The target is a lipoyl-binding domain-containing protein from Betaproteobacteria.

Target sequence: MNNDKLLLTKDHIWIKPLEGNHIQVGVSDYAQDLLGDIVFIELKENEQISSGDPFGVIESVKTASDLVSPCDLKITRINSELLDNLTDVNDRPYESWICEVEALSSYETMSIDEYEKLVG

Starting nanobody binder, numbered sequentially along the chain: DVQLVESGGGLVHPGGSLRLSCAASGRTSSINHMGWFRQAPGKDREFVAAIHWSIGRTYYADSVQGRFTISRDNDKNSVYLQMNSLKPEDTAVYYCAADVAPFGNPYGPGYDYWGRGTQVTVSS

Predicted starting complex, target first:
Amino acid sequence: MNNDKLLLTKDHIWIKPLEGNHIQVGVSDYAQDLLGDIVFIELKENEQISSGDPFGVIESVKTASDLVSPCDLKITRINSELLDNLTDVNDRPYESWICEVEALSSYETMSIDEYEKLVG
Amino acid sequence: DVQLVESGGGLVHPGGSLRLSCAASGRTSSINHMGWFRQAPGKDREFVAAIHWSIGRTYYADSVQGRFTISRDNDKNSVYLQMNSLKPEDTAVYYCAADVAPFGNPYGPGYDYWGRGTQVTVSS
């Protein structure tokens, strides 16, 4: 797993910066383990989402959780291949970007090493 | 912060019904799950039911499955617990709880905010 560009939030979202103010986001290994087998992801397309509000919902066989926005954002692209093969979220969470977003404000992150100490 | 206020408790005969309400206020947009827990005298607090705030997925303890129904009204920031076919063993203080942590366990533990409780007594 290549994590050298990977940033994480306290709400278990990983962030991979792209060009400009665009980022890819997904869920951490800790988050997918808590959820269990993923069966559904719903995303709030076509709207601007405020920092701290949900940009979507992820559902497993056991439970559901909000996907908490790390910043003010707008979804620009959805990973259609992932949505057709949700087991990748469980098997390869850090390779499984859920969507790309335009970051409209700053976001607070930590390194994967800091994150693993927080959850571990 | 989220504040929770329960209402609707009371005295009812076995086989009867009650409807509990829980009004949430404050930063309610951060709520992930809302739940009901209960505590009988001398016993540990136990899970009763929960609902995911945005999508409405429900969860029930085995002991209440089929008799109790949790529902929500997001416009009124409220959750409800319809309790049918009540039994003496349902006697307890019922607490409303809110979980604001993503990826939390809807069955608990780990709910962040709690109401003061409302007494339900089922007796002949």

All structures and binding outcomes here are computed rather than measured.

## Candidate 1: Pro102Leu

Pro102Leu, in the binder's CDR3 loop, is a large loss for predicted binding. Proline rests against target Asp11 and Val68, whereas the leucine version has no reliably modelled position on the target. Proline's compact ring restricts the backbone, so it may both fit this spot and shape the loop.

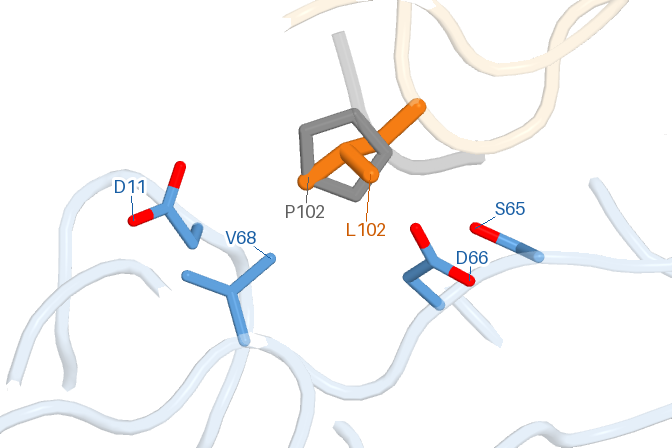
Pro102Leu near target Asp11 and Val68, with the old side chain gray, the new one orange and target residues blue. Throughout, dashed lines are the polar contacts of just the one model drawn; the text goes by what most predictions agree on, which may be fewer bonds.

## Candidate 2: Tyr59Val

Basically, Tyr59Val in CDR2 pushes predicted binding sharply downward. Tyrosine lies against target Thr63 and hydrogen-bonds to it and to the backbone of target Ala64. With valine, the complex is too uncertain to interpret, but this short side chain has neither tyrosine's reach nor its hydroxyl.

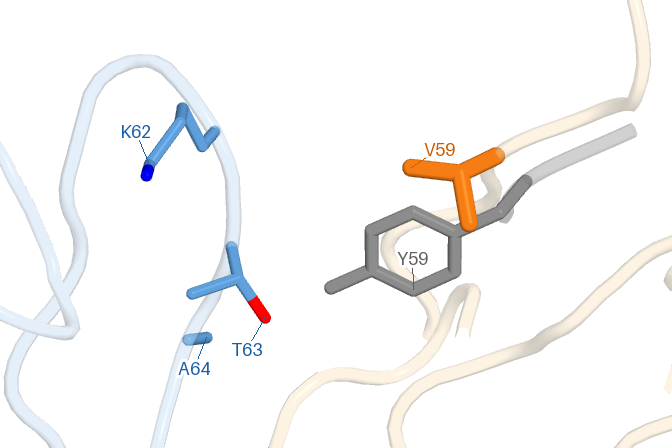
Tyr59Val beside target Lys62, Thr63 and Ala64.

## Candidate 3: Phe103Leu

With Phe103Leu in CDR3, the binder is predicted to fall far short of the running best. Phenylalanine nestles among target His12, Val27, Ala31, Leu35, Ile58 and Ser65. Leucine keeps the backbone hydrogen bond to target Ser65, but trades packing against target Val27, Ile58 and Ser65 for Tyr30 and Leu34. The larger, flat ring probably fills this mostly hydrophobic pocket better.

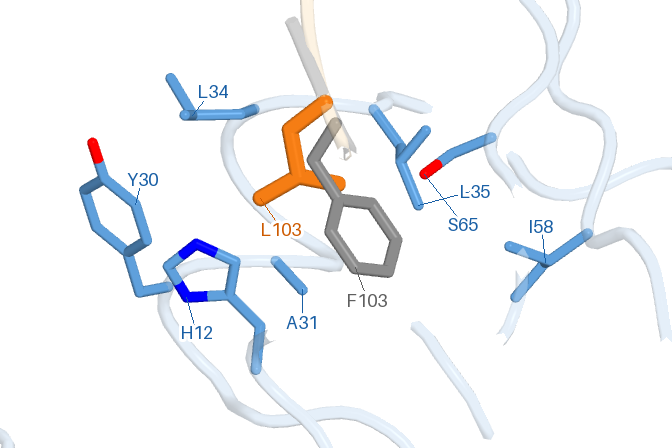
Phe103Leu among target His12, Tyr30, Ala31, Leu34, Leu35, Ile58 and Ser65.

## Candidate 4: Tyr59Arg

The computed outcome of Tyr59Arg is a large loss in target engagement. No dependable arrangement of the two proteins emerges. Arginine can donate hydrogen bonds, but its flexible, charged chain may be a poor substitute for a ring against target Thr63.

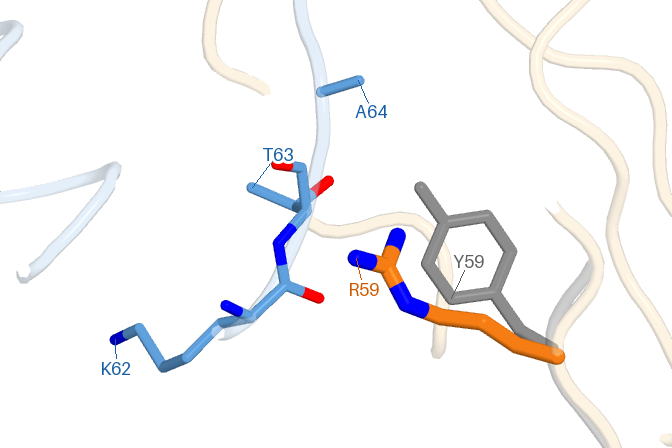
Tyr59Arg overlaid on the earlier design's pose, near target Lys62, Thr63 and Ala64.

## Candidate 5: Arg57Ser

Against the running best, Arg57Ser in CDR2 is predicted to bind far worse. Arginine forms a salt bridge with target Glu59, hydrogen-bonds to the target backbone from Ser60 through Thr63, and leans on that threonine. The serine version cannot be placed with confidence, and serine is presumably too short to span this network.

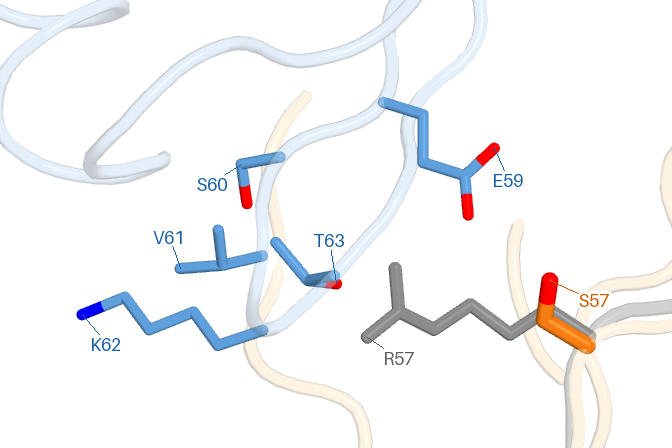
Arg57Ser beside the target stretch from Glu59 to Thr63.

## Candidate 6: Ser29Asp

Ser29Asp in CDR1 is a loss for modelled binding. Serine only grazes target Asp53 and Pro54. Aspartate brings a negative charge close to that same Asp53, so repulsion may contribute.

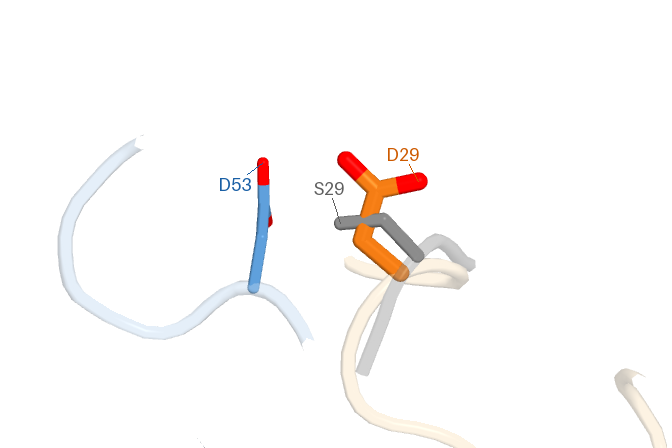
Ser29Asp near target Asp53.

## Candidate 7: Pro106Arg

Pro106Arg in CDR3 drives expected binding steeply downward. Proline sits against target Thr63, while the arginine version yields no trustworthy complex. The loop may depend on proline's rigidity, its snug fit, or both.

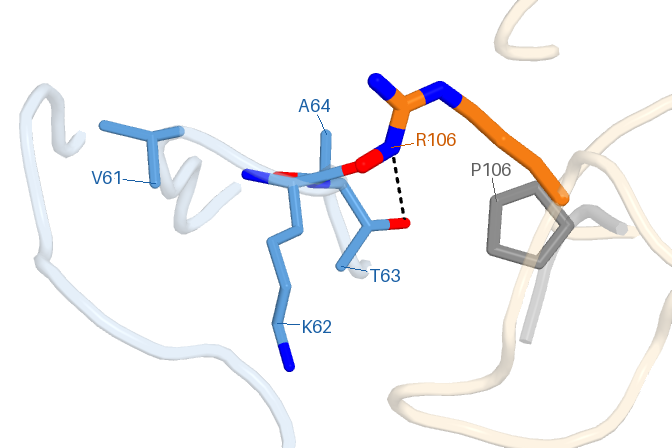
Pro106Arg near target Val61, Lys62, Thr63 and Ala64.

## Candidate 8: Tyr59Gly

With Tyr59Gly in place, the binder is predicted to underperform the running best. Glycine gives up tyrosine's hold on target Thr63 and Ala64 and makes no lasting contact of its own. Binder Tyr107 gains a hydrogen bond to the backbone of target Lys62, which may help explain why the loss is smaller than with valine or arginine.

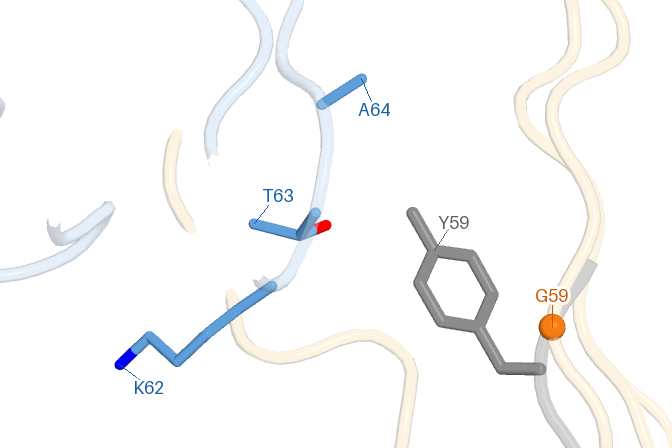
Tyr59Gly beside target Lys62, Thr63 and Ala64.

## Candidate 9: Gly104Tyr

The predicted result of Gly104Tyr in CDR3 is weaker engagement. Glycine only brushes target Thr63. Tyrosine presses against target Ala64 and Ser65, hydrogen-bonds to target Asp66, and pairs backbone to backbone with that Ala64.

The binder also shifts. Its Ser54 picks up target Pro54, and its Ile55 picks up target Lys44 and Gly56. However, its His52 leaves target Ala64, and its Arg57 loses hydrogen bonds to the backbone of target Ser60 and Val61. The new contacts apparently do not repay that disruption.

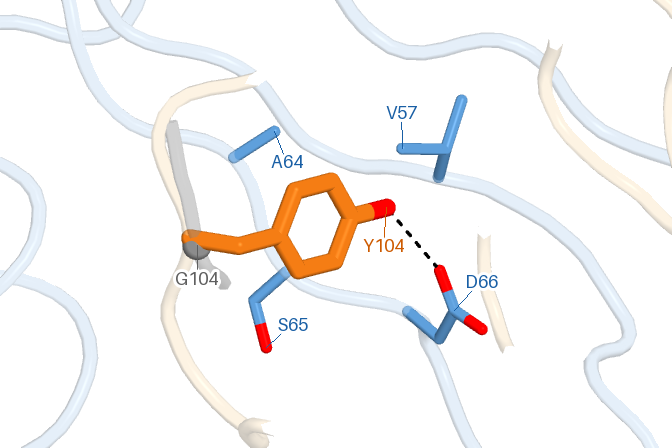
Gly104Tyr near target Val57, Ala64, Ser65 and Asp66, with the old binder overlaid on the new pose.

## Candidate 10: Asn32Arg

Compared with the running best, Asn32Arg in CDR1 is predicted to bind better. Asparagine hydrogen-bonds to the backbone of target Asp66. Arginine instead lies along that aspartate, forms a salt bridge with it and hydrogen-bonds to the backbone of target Gly52. Its length and positive charge seem well suited to this acidic spot.

Elsewhere, binder Ser54 gains a hydrogen bond to target Asp66, while binder Phe103 loses its backbone hydrogen bond to target Ser65. This candidate replaces the starting design as the running best.

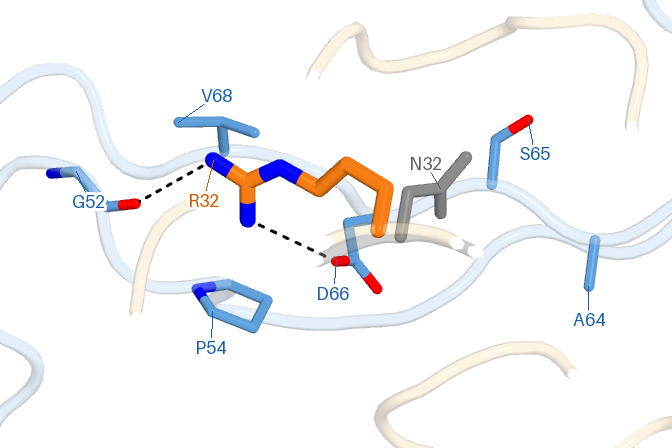
Asn32Arg near target Gly52, Pro54 and Asp66.

## Candidate 11: Ser29Leu

Ser29Leu, added to the Arg32 design, is a large loss for predicted binding. Neither serine nor leucine touches the target consistently here, so the contacts do not explain the drop.

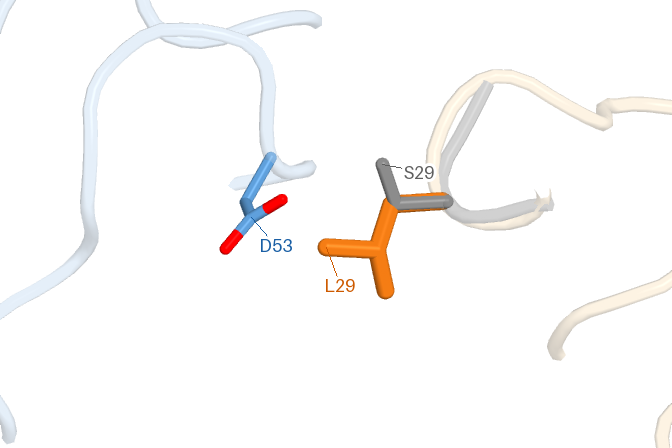
Ser29Leu shown with target Asp53.

## Candidate 12: Gly104Ser

Basically, Gly104Ser sends modelled binding far downward. Glycine hardly meets target Thr63, yet serine leaves the binder's placement unresolved. Since tyrosine also loses ground here, CDR3 may need the backbone freedom or small size of glycine.

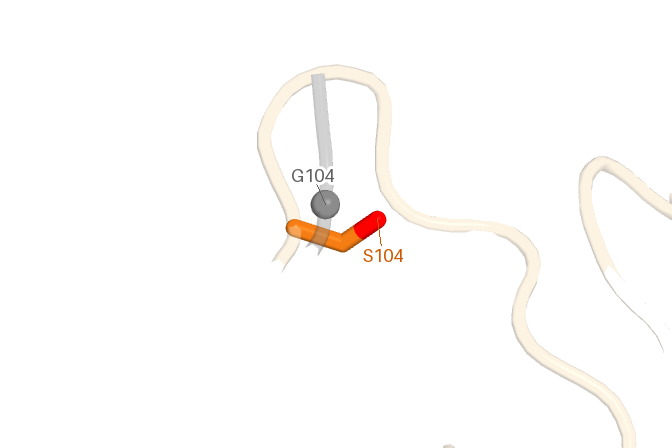
Gly104Ser overlaid on the earlier design's pose, with no target residue close enough to draw.

## Candidate 13: Tyr59Glu

With Tyr59Glu in place, the binder is expected to trail the running best. Tyrosine's contacts with target Thr63 and Ala64 give way to a glancing touch on target Lys62, with no salt bridge despite the opposite charges. Binder Phe103 regains its backbone hydrogen bond to target Ser65, but binder His52 slips off target Val57. A nearby complementary charge seems unable to replace tyrosine's fit.

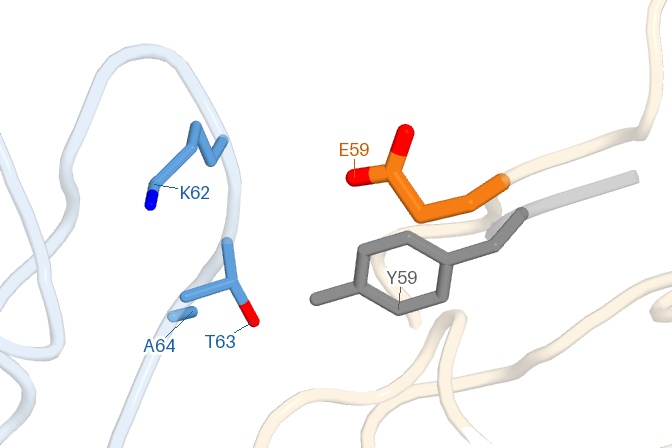
Tyr59Glu beside target Lys62, Thr63 and Ala64.

## Candidate 14: Arg32Trp

The computed outcome of Arg32Trp is a severe loss of engagement. No convincing bound structure remains to inspect. Tryptophan cannot reproduce arginine's salt bridge to target Asp66, and its rigid bulk may fit poorly near target Gly52.

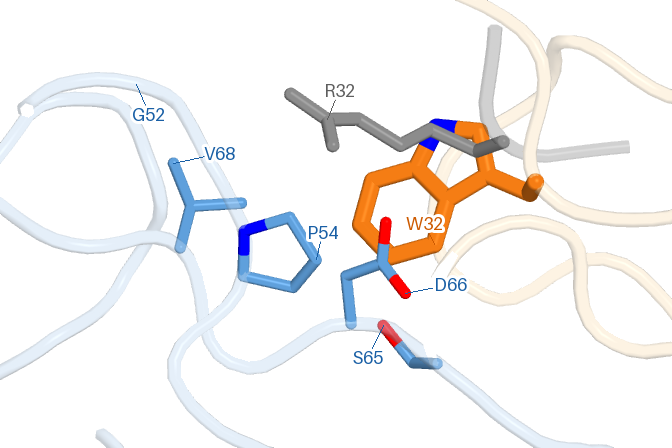
Arg32Trp near target Gly52, Pro54 and Asp66.

## Candidate 15: Tyr59Asp

Set against the running best, Tyr59Asp comes out far worse in predicted binding. Aspartate loses the contacts with target Thr63 and Ala64 and finds no stable replacement. Binder Phe103 recovers its backbone hydrogen bond to target Ser65, but binder His52 and Ile55 lose their packing against target Val57 and Glu59, respectively. As with glutamate, the damage appears to spread along CDR2.

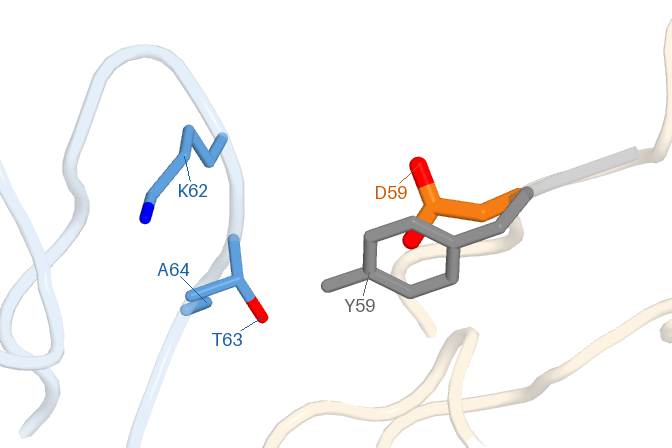
Tyr59Asp beside target Lys62, Thr63 and Ala64.

## Candidate 16: Pro106Ala

Pro106Ala is a major loss for expected binding. Without the proline against target Thr63, the binding geometry again becomes uncertain. Small alanine and large arginine both fare badly, suggesting that proline's ring matters more than size alone.

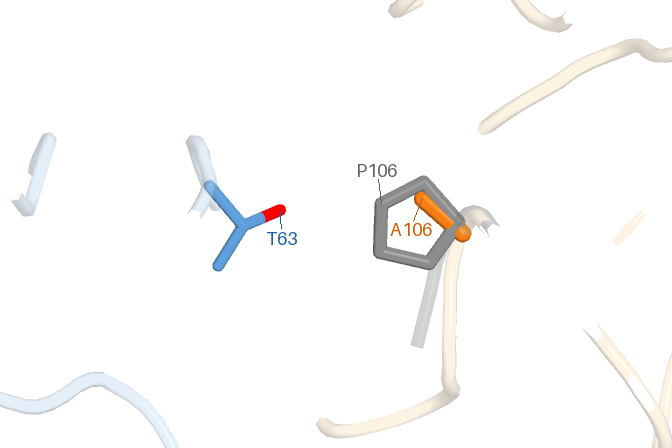
Pro106Ala overlaid on the earlier design's pose, beside target Thr63.

## Candidate 17: Asn105Asp

Asn105Asp in CDR3 pushes predicted binding upward, and the change is kept. Neither residue makes a persistent target contact, so the interface offers no direct explanation. Adding negative charge with little change in shape might influence the loop's conformation, but that is conjecture.

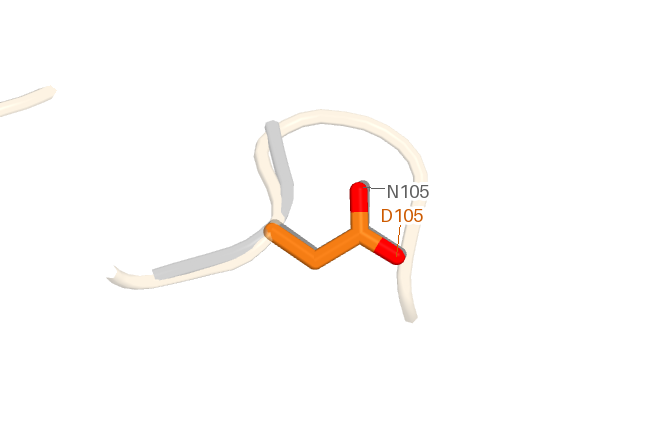
Asn105Asp, with no target residue close enough to draw.

## The resulting design

The best design carries Asn32Arg and Asn105Asp. It is predicted to bind far better than the start, and its interface is modelled with confidence.

Final sequence: DVQLVESGGGLVHPGGSLRLSCAASGRTSSIRHMGWFRQAPGKDREFVAAIHWSIGRTYYADSVQGRFTISRDNDKNSVYLQMNSLKPEDTAVYYCAADVAPFGDPYGPGYDYWGRGTQVTVSS

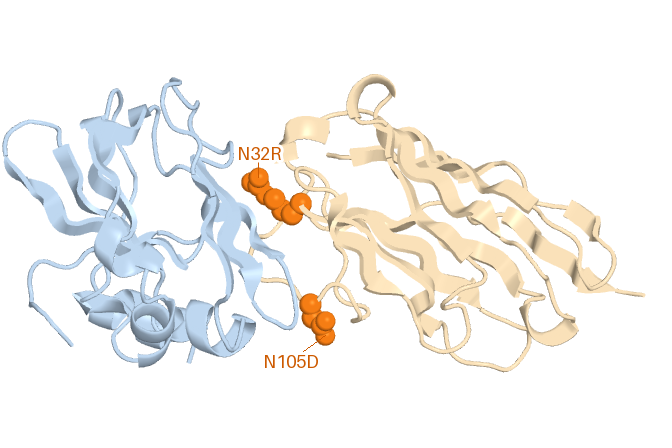
The whole complex, with the target pale blue, the binder pale orange and the side chains from Asn32Arg and Asn105Asp as orange spheres.

## What this target wants

The predictions favor a binder that grips the target stretch from Glu59 to Asp66 and fills the neighboring hydrophobic pocket. Long, positive side chains suit binder positions 32 and 57, where arginines pair with target Asp66 and Glu59 while also reaching the target backbone. Binder Tyr59 supplies a ring and hydrogen bonds at target Thr63 and Ala64, and binder Phe103 supplies aromatic bulk for the pocket. Binder His52 and Ile55 add packing around target Val57, though neither is varied here.

In the binder's CDR3, the predictions favor prolines at 102 and 106, glycine at 104, and aspartate over asparagine at 105. They disfavor aspartate or leucine at binder position 29, tryptophan at 32, serine at 57, leucine at 103 and every replacement tried for Tyr59. They also caution against adding contacts at the cost of Arg57's hydrogen bonds, or assuming that a residue with little target contact is free to change.